Substitutions in an antibody Fv against a sigma-70 region 2 protein

The target was a bacterial RNA polymerase sigma-70 region 2 domain-containing protein.

Target sequence: MDEALRKRWLMAEQDQRISEAIEREQGWLRNFIQRRVADQGDAEDILQDVFYELVEAYRMMKPAEQVTAWLFRVTRNRIIECYRGYFGAAI

Starting Fv, with heavy (HC) and light (LC) chains each numbered sequentially: VH: QITLKESGPTLVKPTQTLTLTCTFSGFSRSTSAGRVSWIRQPPGKALEWLASIRLFGSDYNNPSLKSRLTVTKDTSKNQVVLTMTNMDPVDTATYYCAREQLIGNGYVLLDVWGQGTLVTVSS VL: DIQMTQSPSSLSTSVGDRVTITCRASQGISKGLAWYQQKPGKAPKLLIYAASSLQSGVASRFSGSGSGTDFTFTISSLQPEDVATYFCQQGYLLRYTFGQGTKLEIK

Predicted starting complex, target first:
């Protein structure tokens, strides 16, 4: 098998796994964010940022931790950043 | 009501640096805040994605153009700025900014577009 | 990058006719396909997303179908205002590409 052809097949399989993870996780993650962030625009921005970051993490490296745990950590950090933005605007 | 409008020079010389500004409105914390993407279209040719920028995250540049592109934002002015170095006649195109949305299983689409600005690269 | 092959490159037909345009992806993209309409001198307008979902405010004569690599865009009854170029776009995983377009004209 040509090495270039093998690499394309592996990338396609990896992309499929990323797509399935997003489909599986988006419902609960949206609820998690919406319960903690009142502004719907900010909540959607956090969700999109987390999924953009998930895509890049999968493409750049093999995930070392379970996807659900990774999503919780990144989402929590983005919610904290969102609140710091609120407090910064108030100062 | 989200709007975007491109502004900048319409004529640049080869080797010069192009700077285009996208001014947007209607983006707010209470609406779906979009990401901004830059797309170009050479006359009579297909659209080509250049880069995207998020309010909180990293930009995404087309790898074939990565060394030539810088995308920055100034949210206090509602602006996103594209800088493209070493312009060549093949870069003649209409340049658009558009709102990018991520939906479904990681699909991006462009639901609101600016009117576009034609940039001609000629001696 | 995922290449999008669109056919036909141009099409001339009559008002009231059914129009069919196809796009083929170089690899599977599930339902990650959008269709745009572009009139001369204007920016593209989103018509269909996720292969088959109609964008708000878009006429019901427009439809899309397909999954994986093969996708179809249909205008059930061509109207004079539908003269435009139509593009497919795959938006899979942050790096997206466009089809070459189909120029639609009325005889």
């Amino acid at each position: 098998m040509d090495e270039a052809l093998r690499k394309r097949w592996l990338m396609a399989e990896q992309d499929q796994r990323i797509s399935e993870a997003i489909e599986r996780e988006q419902g609960w993650l949206r609820n998690f964010i919406q319960r903690r962030v009142a502004d719907q625009g900010d909540a959607e921005d956090i969700l999109q940022d987390v999924f953009y970051e998930l895509v890049e993490a999968y493409r750049m490296m093999k995930p070392a931790e379970q996807v659900t745990a990774w999503l919780f950590r990144v989402t929590r950090n983005r919610i904290i950043e969102c609140y710091r933005g609120y407090f910064g605007a108030a100062i | 009501q989200i709007t975007l409008k491109e502004s900048g020079p319409t004529l640049v010389k080869p080797t010069q640096t192009l700077t285009l500004t996208c001014t947007f409105s209607g983006f707010s914390r209470s609406t779906s805040a979009g990401r901004v993407s830059w797309i170009r279209q050479p006359p009579g040719k297909a659209l080509e994605w250049l880069a995207s920028i998020r309010l909180f995250g990293s930009d995404y540049n087309n790898p074939s153009l990565k060394s030539r592109l810088t995308v920055t934002k100034d949210t206090s002015k509602n602006q996103v700025v594209l800088t493209m170095t070493n312009m060549d006649p093949v870069d003649t195109a209409t340049y658009y900014c558009a709102r990018e949305q991520l939906i479904g299983n990681g699909y991006v689409l462009l639901d609101v577009w600016g009117q576009g600005t034609l940039v001609t690269v000629s001696s | 990058d995922i290449q999008m092959t669109q056919s036909p490159s141009s099409l001339s037909t009559s008002v009231g006719d059914r129009v069919t345009i196809t796009c083929r992806a170089s690899q599977g993209i599930s339902k990650g396909l959008a269709w745009y309409q572009q009139k001369p001198g204007k920016a593209p307008k989103l018509l269909i997303y996720a292969a088959s979902s109609l964008q708000s405010g878009v006429a019901s004569r427009f439809s899309g179908s397909g999954s994986g690599t093969d996708f179809t865009f249909t205008i059930s009854s061509l109207q004079p205002e539908d003269v435009a170029t139509y593009f497919c776009q795959q938006g899979y995983l942050l790096r997206y590409t466009f089809g070459q377009g189909t120029k639609l004209e009325i005889k």

All structures and effects described here were computed, and none was confirmed by experiment.

The first mutant was HC F56H/G104S. HC F56 in CDR-H2 had rested against target D49, and HC G104 in CDR-H3 had made a backbone hydrogen bond to target Q26. The predicted effect was neutral, and the starting design remained the reference. Both new residues only grazed those partners, while HC A33 gained contact with target D45. Neither original contact seemed essential in this setting.

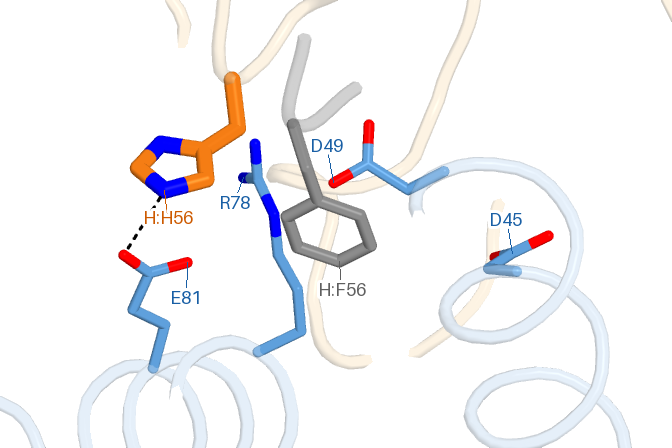
HC F56H with target D45, D49, R78 and E81, showing the old side chain in gray, the new one in orange and target residues in blue. Here and below, any dashes link polar atoms that lie close in one sampled model; the discussion ignores those that don't recur across predictions.

HC L55R changed a CDR-H2 leucine that had no stable target contact. It was predicted to boost binding greatly and became the reference. The arginine formed salt bridges with target D42 and D45 and a backbone hydrogen bond to target D49, while neighboring HC F56 gained packing against target I46 and C82. A long, positive side chain probably suited this row of helical aspartates, whose charge leucine could not complement.

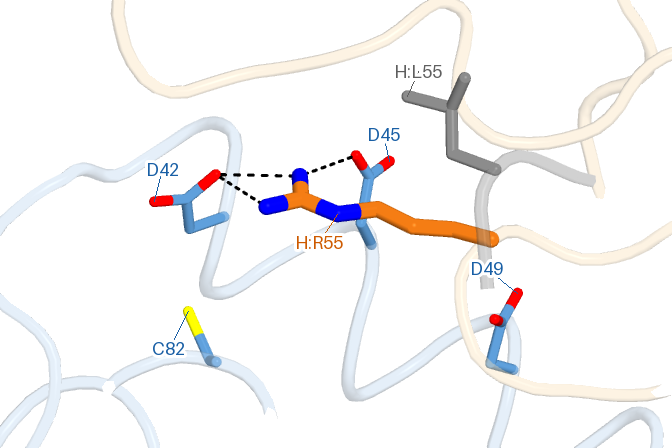
HC L55R with target D42, D45, D49 and C82.

HC S30V replaced a CDR-H1 serine that made no lasting contact with the target. The mutant underperformed the reference in silico. Valine found no steady partner either, so the contacts did not explain the result.

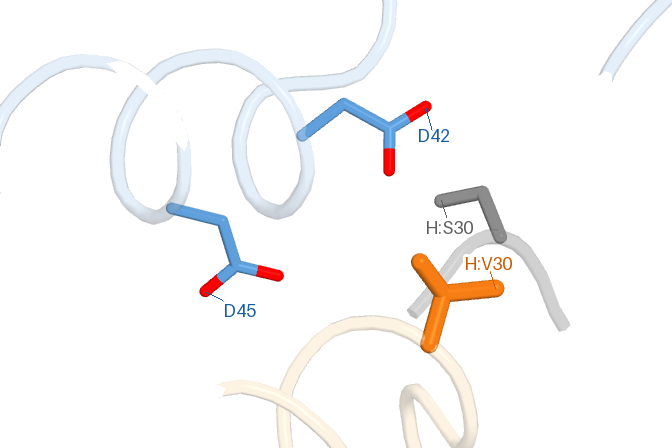
HC S30V with target D42 and D45, the old binder overlaid on the new pose.

HC G106V added a side chain in CDR-H3, where glycine had only brushed target I22. Predicted binding was essentially unchanged, and the substitution was not kept. Valine packed against target I22, and HC N105 reached target Q26 and F51. However, the hydrogen bonds from HC Q101 to target Q48 and HC G104 to target Q26 disappeared, suggesting that the loop had merely traded contacts.

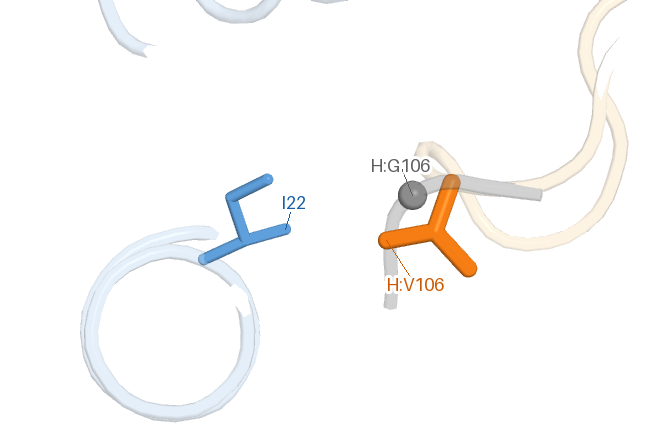
HC G106V with target I22.

Next came HC F56L/LC L94Q. In the reference, HC F56 lay against target D45, I46, D49, R78, E81 and C82, and LC L94 in CDR-L3 against target Y52 and V55. The predicted effect was strongly negative. The pose shifted, HC L56 only skimmed target E81 and C82, and LC Q94 kept target Y52 but lost V55. Removing the broad aromatic ring or placing a polar amide on a hydrophobic patch could each have been responsible.

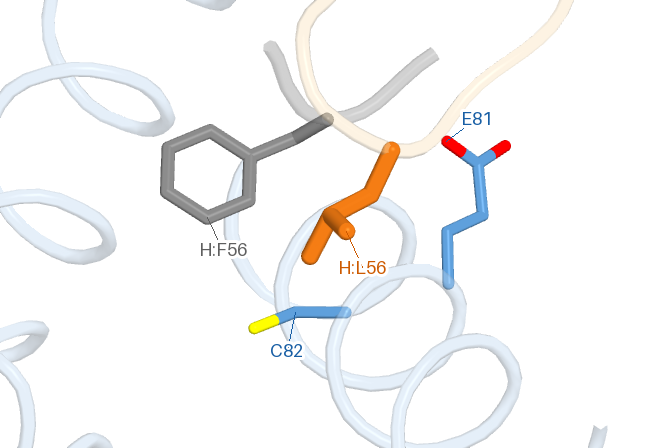
HC F56L with target E81 and C82, the old binder overlaid on the new pose.

HC G57V/LC L94R altered a CDR-H2 glycine that lightly touched target D49, together with the leucine on target Y52 and V55. The pair was predicted to diminish binding sharply. In a shifted pose, HC V57 had no stable partner, LC R94 scarcely reached target Y52 and E56, and HC R35 lost its bonds to target D45 and Q48. A charged residue may have fitted poorly in the leucine's hydrophobic site, though the two substitutions were not separated.

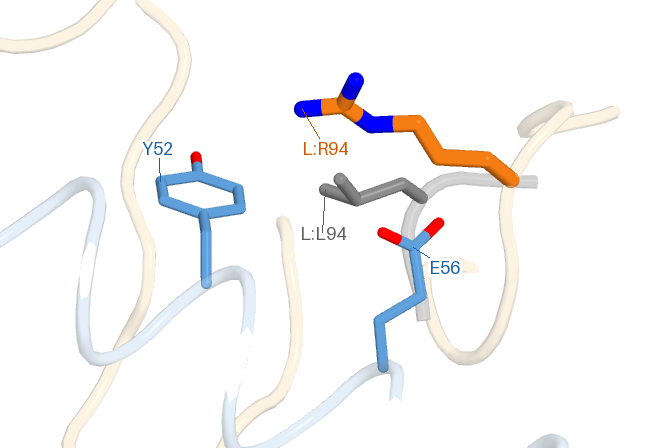
LC L94R with target Y52 and E56, the old binder overlaid on the new pose.

HC G57V/V108I combined the same glycine substitution, beside target D49, with one at a CDR-H3 valine that grazed target Y52. This mutant outperformed the reference in silico and replaced it. HC V57 packed against target Y52, E53 and E56, and HC I108 against target Y52. HC R55 exchanged its salt bridge to target D42 for one to D49, and HC R29 reached target C82. Fuller nonpolar packing around the tyrosine plausibly helped, though neither substitution could be credited alone. The result also pointed toward LC L94R as the previous mutant's liability.

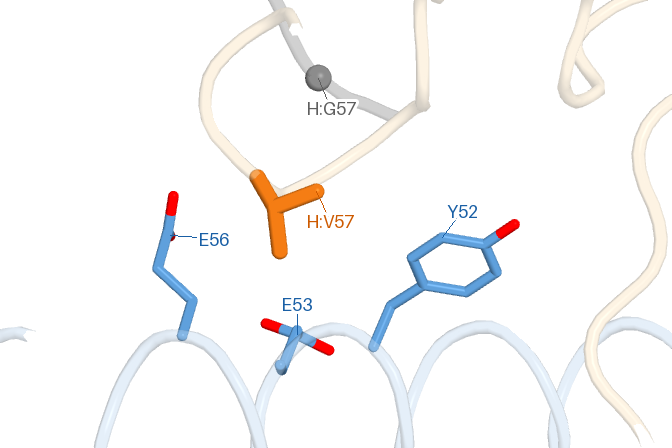
HC G57V with target Y52, E53 and E56, the old binder overlaid on the new pose.

HC Q101E put an acid in place of a CDR-H3 amide that hydrogen-bonded to target Q48. Its predicted effect was large and negative. Glutamate kept that bond but sat close to target E44, and HC R55 traded its salt bridge to target D49 for one to D42. Since the side chain hardly changed shape, repulsion from the acidic surface was the likely cause.

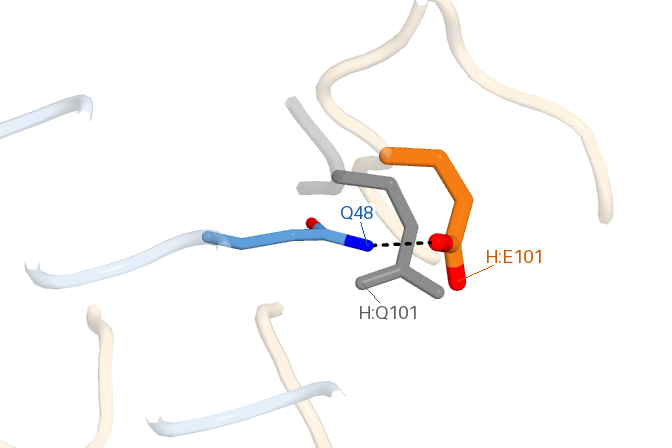
HC Q101E with target Q48.

HC E100N changed the adjacent glutamate, which had hydrogen-bonded to target Y52. The mutant underperformed by a wide margin in silico. Asparagine only brushed target Q48, the pose moved, and HC R35 lost its bonds to target Q48 and D49. The shorter, neutral side chain probably could not hold the tyrosine, so an acid seemed useful here despite the target's many carboxylates.

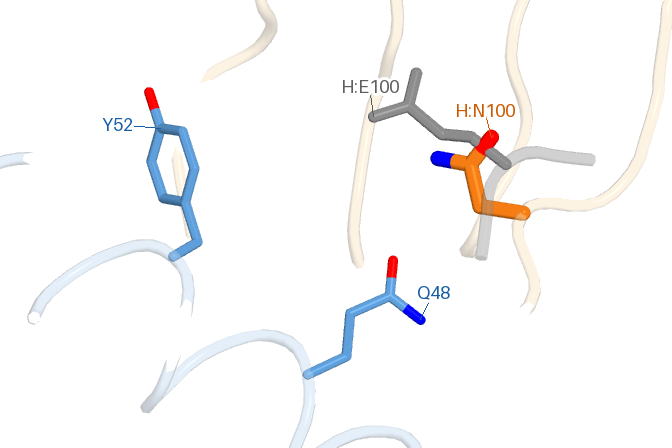
HC E100N with target Q48 and Y52.

HC R35N/LC L94I followed. HC R35 in CDR-H1 had formed salt bridges with target D45 and D49, hydrogen-bonded to Q48 and leaned on Y52, while LC L94 had covered target Y52 and V55. The combination was predicted to diminish binding. HC N35 retained only the tyrosine contact. LC I94 kept both partners, although LC L93 lost its backbone hydrogen bond to target R59. Loss of the arginine's charge and reach was the likelier cause, but it was not tested alone.

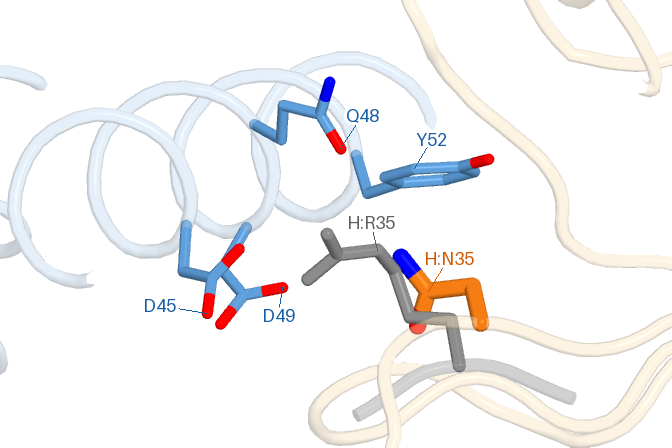
HC R35N with target D45, Q48, D49 and Y52.

HC G104R returned to the glycine with a backbone hydrogen bond to target Q26. The predicted effect was strongly negative. Arginine made only glancing contact with target S19, and the pose shifted, breaking the bonds from HC R35 to target Q48 and D49. Because serine had been tolerated in the first mutant, arginine's bulk or charge seemed a better explanation than a strict need for glycine.

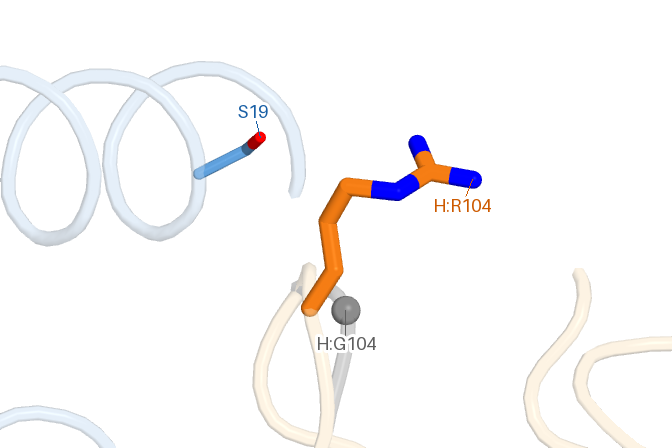
HC G104R with target S19, the old binder overlaid on the new pose.

HC S30E/LC Y96P replaced a serine that now rested on target G41 and D45 and a CDR-L3 tyrosine at the edge of target Y52. In silico, the mutant underperformed badly. The pose changed, leaving HC E30 just within reach of target Q40 and LC P96 without a steady contact. Glutamate may have been repelled by the nearby aspartates, or proline may have distorted its loop.

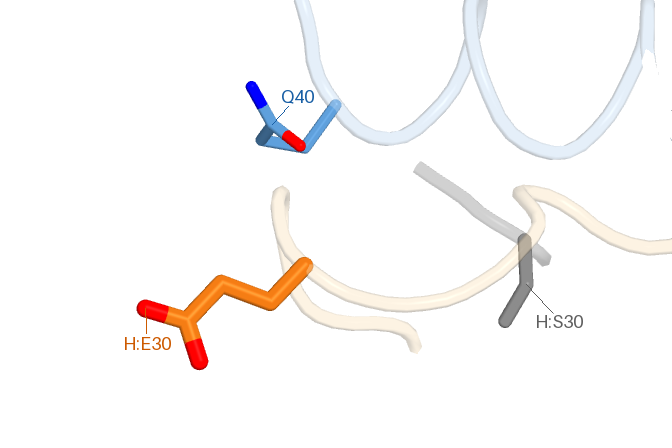
HC S30E with target Q40, the old binder overlaid on the new pose.

HC N105T changed a CDR-H3 asparagine lying against target E23. It was predicted to diminish binding. Threonine preserved that packing and added a backbone hydrogen bond to target S19, but HC Q101 lost its bond to target Q48 and HC R29 left target C82. The branched side chain may have repositioned the loop at a cost elsewhere.

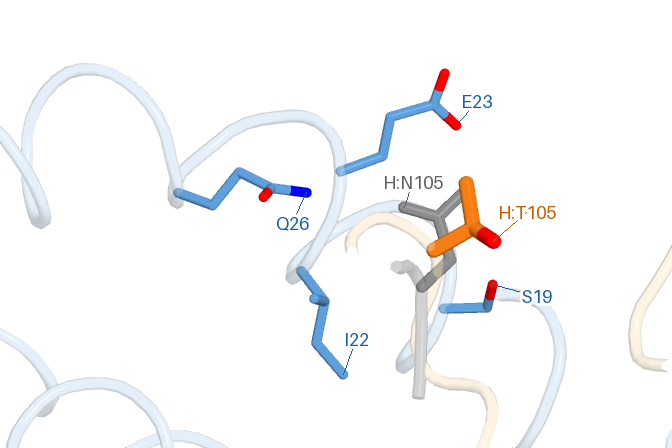
HC N105T with target S19, I22, E23 and Q26.

In HC R29S/V57I, the CDR-H1 arginine being replaced had touched target D42 and C82 and formed a salt bridge with D45, and the valine had contacted target Y52, E53 and E56. The predicted effect was negative. In a shifted pose, HC S29 made backbone hydrogen bonds with target Q40 and G41, HC I57 packed against target D49, Y52 and E53, and HC S58 lost its bonds to target E56. The new contacts apparently did not offset the lost ones, though either substitution could have been the cause.

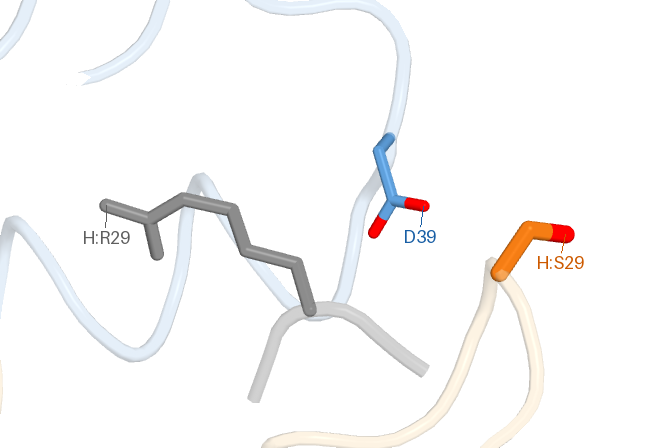
HC R29S with target D39, the old binder overlaid on the new pose.

HC R55L restored the original leucine where arginine paired with target D45 and D49. The reversion was predicted to diminish binding greatly. Leucine still touched target D49 but could form no salt bridges, and HC R35 lost its bonds to target D45 and Q48. Together with the forward substitution, this suggested that a positive charge here helped seat the neighboring loops on the acidic helix.

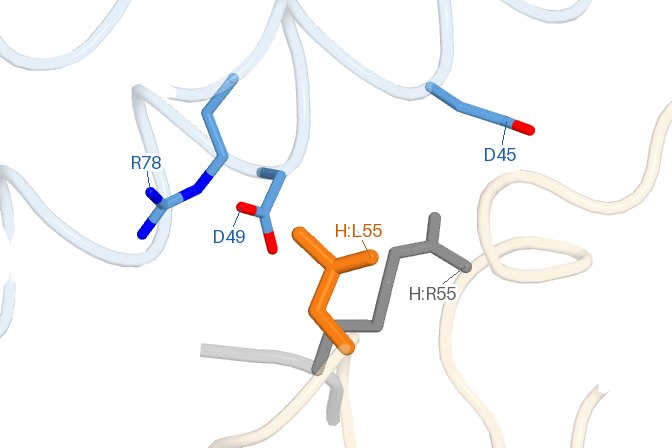
HC R55L with target D45, D49 and R78.

The best design overall was HC L55R/G57V/V108I, with the LC unchanged. It far outperformed the starting Fv in silico, and its interface was modelled with moderate confidence.

Final sequence: VH: QITLKESGPTLVKPTQTLTLTCTFSGFSRSTSAGRVSWIRQPPGKALEWLASIRRFVSDYNNPSLKSRLTVTKDTSKNQVVLTMTNMDPVDTATYYCAREQLIGNGYILLDVWGQGTLVTVSS VL: DIQMTQSPSSLSTSVGDRVTITCRASQGISKGLAWYQQKPGKAPKLLIYAASSLQSGVASRFSGSGSGTDFTFTISSLQPEDVATYFCQQGYLLRYTFGQGTKLEIK

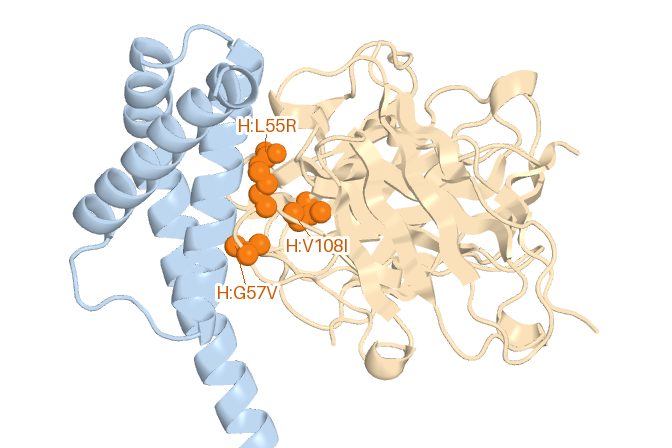
The final complex, with the target in pale blue, the binder in pale orange and side chains that differ from the start as orange spheres.

Overall, the predictions favored long, positive side chains facing target D42, D45 and D49. The evidence was clearest for HC R55, while HC R29 and R35 were supported by their contacts and by double mutants. Around target Y52 and V55, the predictions favored hydrophobic packing from HC V57, HC I108 and LC L94, with aromatic HC F56 alongside. The preferred polar partners were glutamate at HC 100 for target Y52 and neutral glutamine at HC 101 for target Q48, with a small residue at HC 104 and asparagine at HC 105. The predictions argued against adding acids near target E44 and D45, removing the arginines that met the aspartates, placing arginine at HC 104 and, less certainly, making LC 94 polar or charged. An added local contact did not reliably improve predicted binding when established hydrogen bonds were lost with it.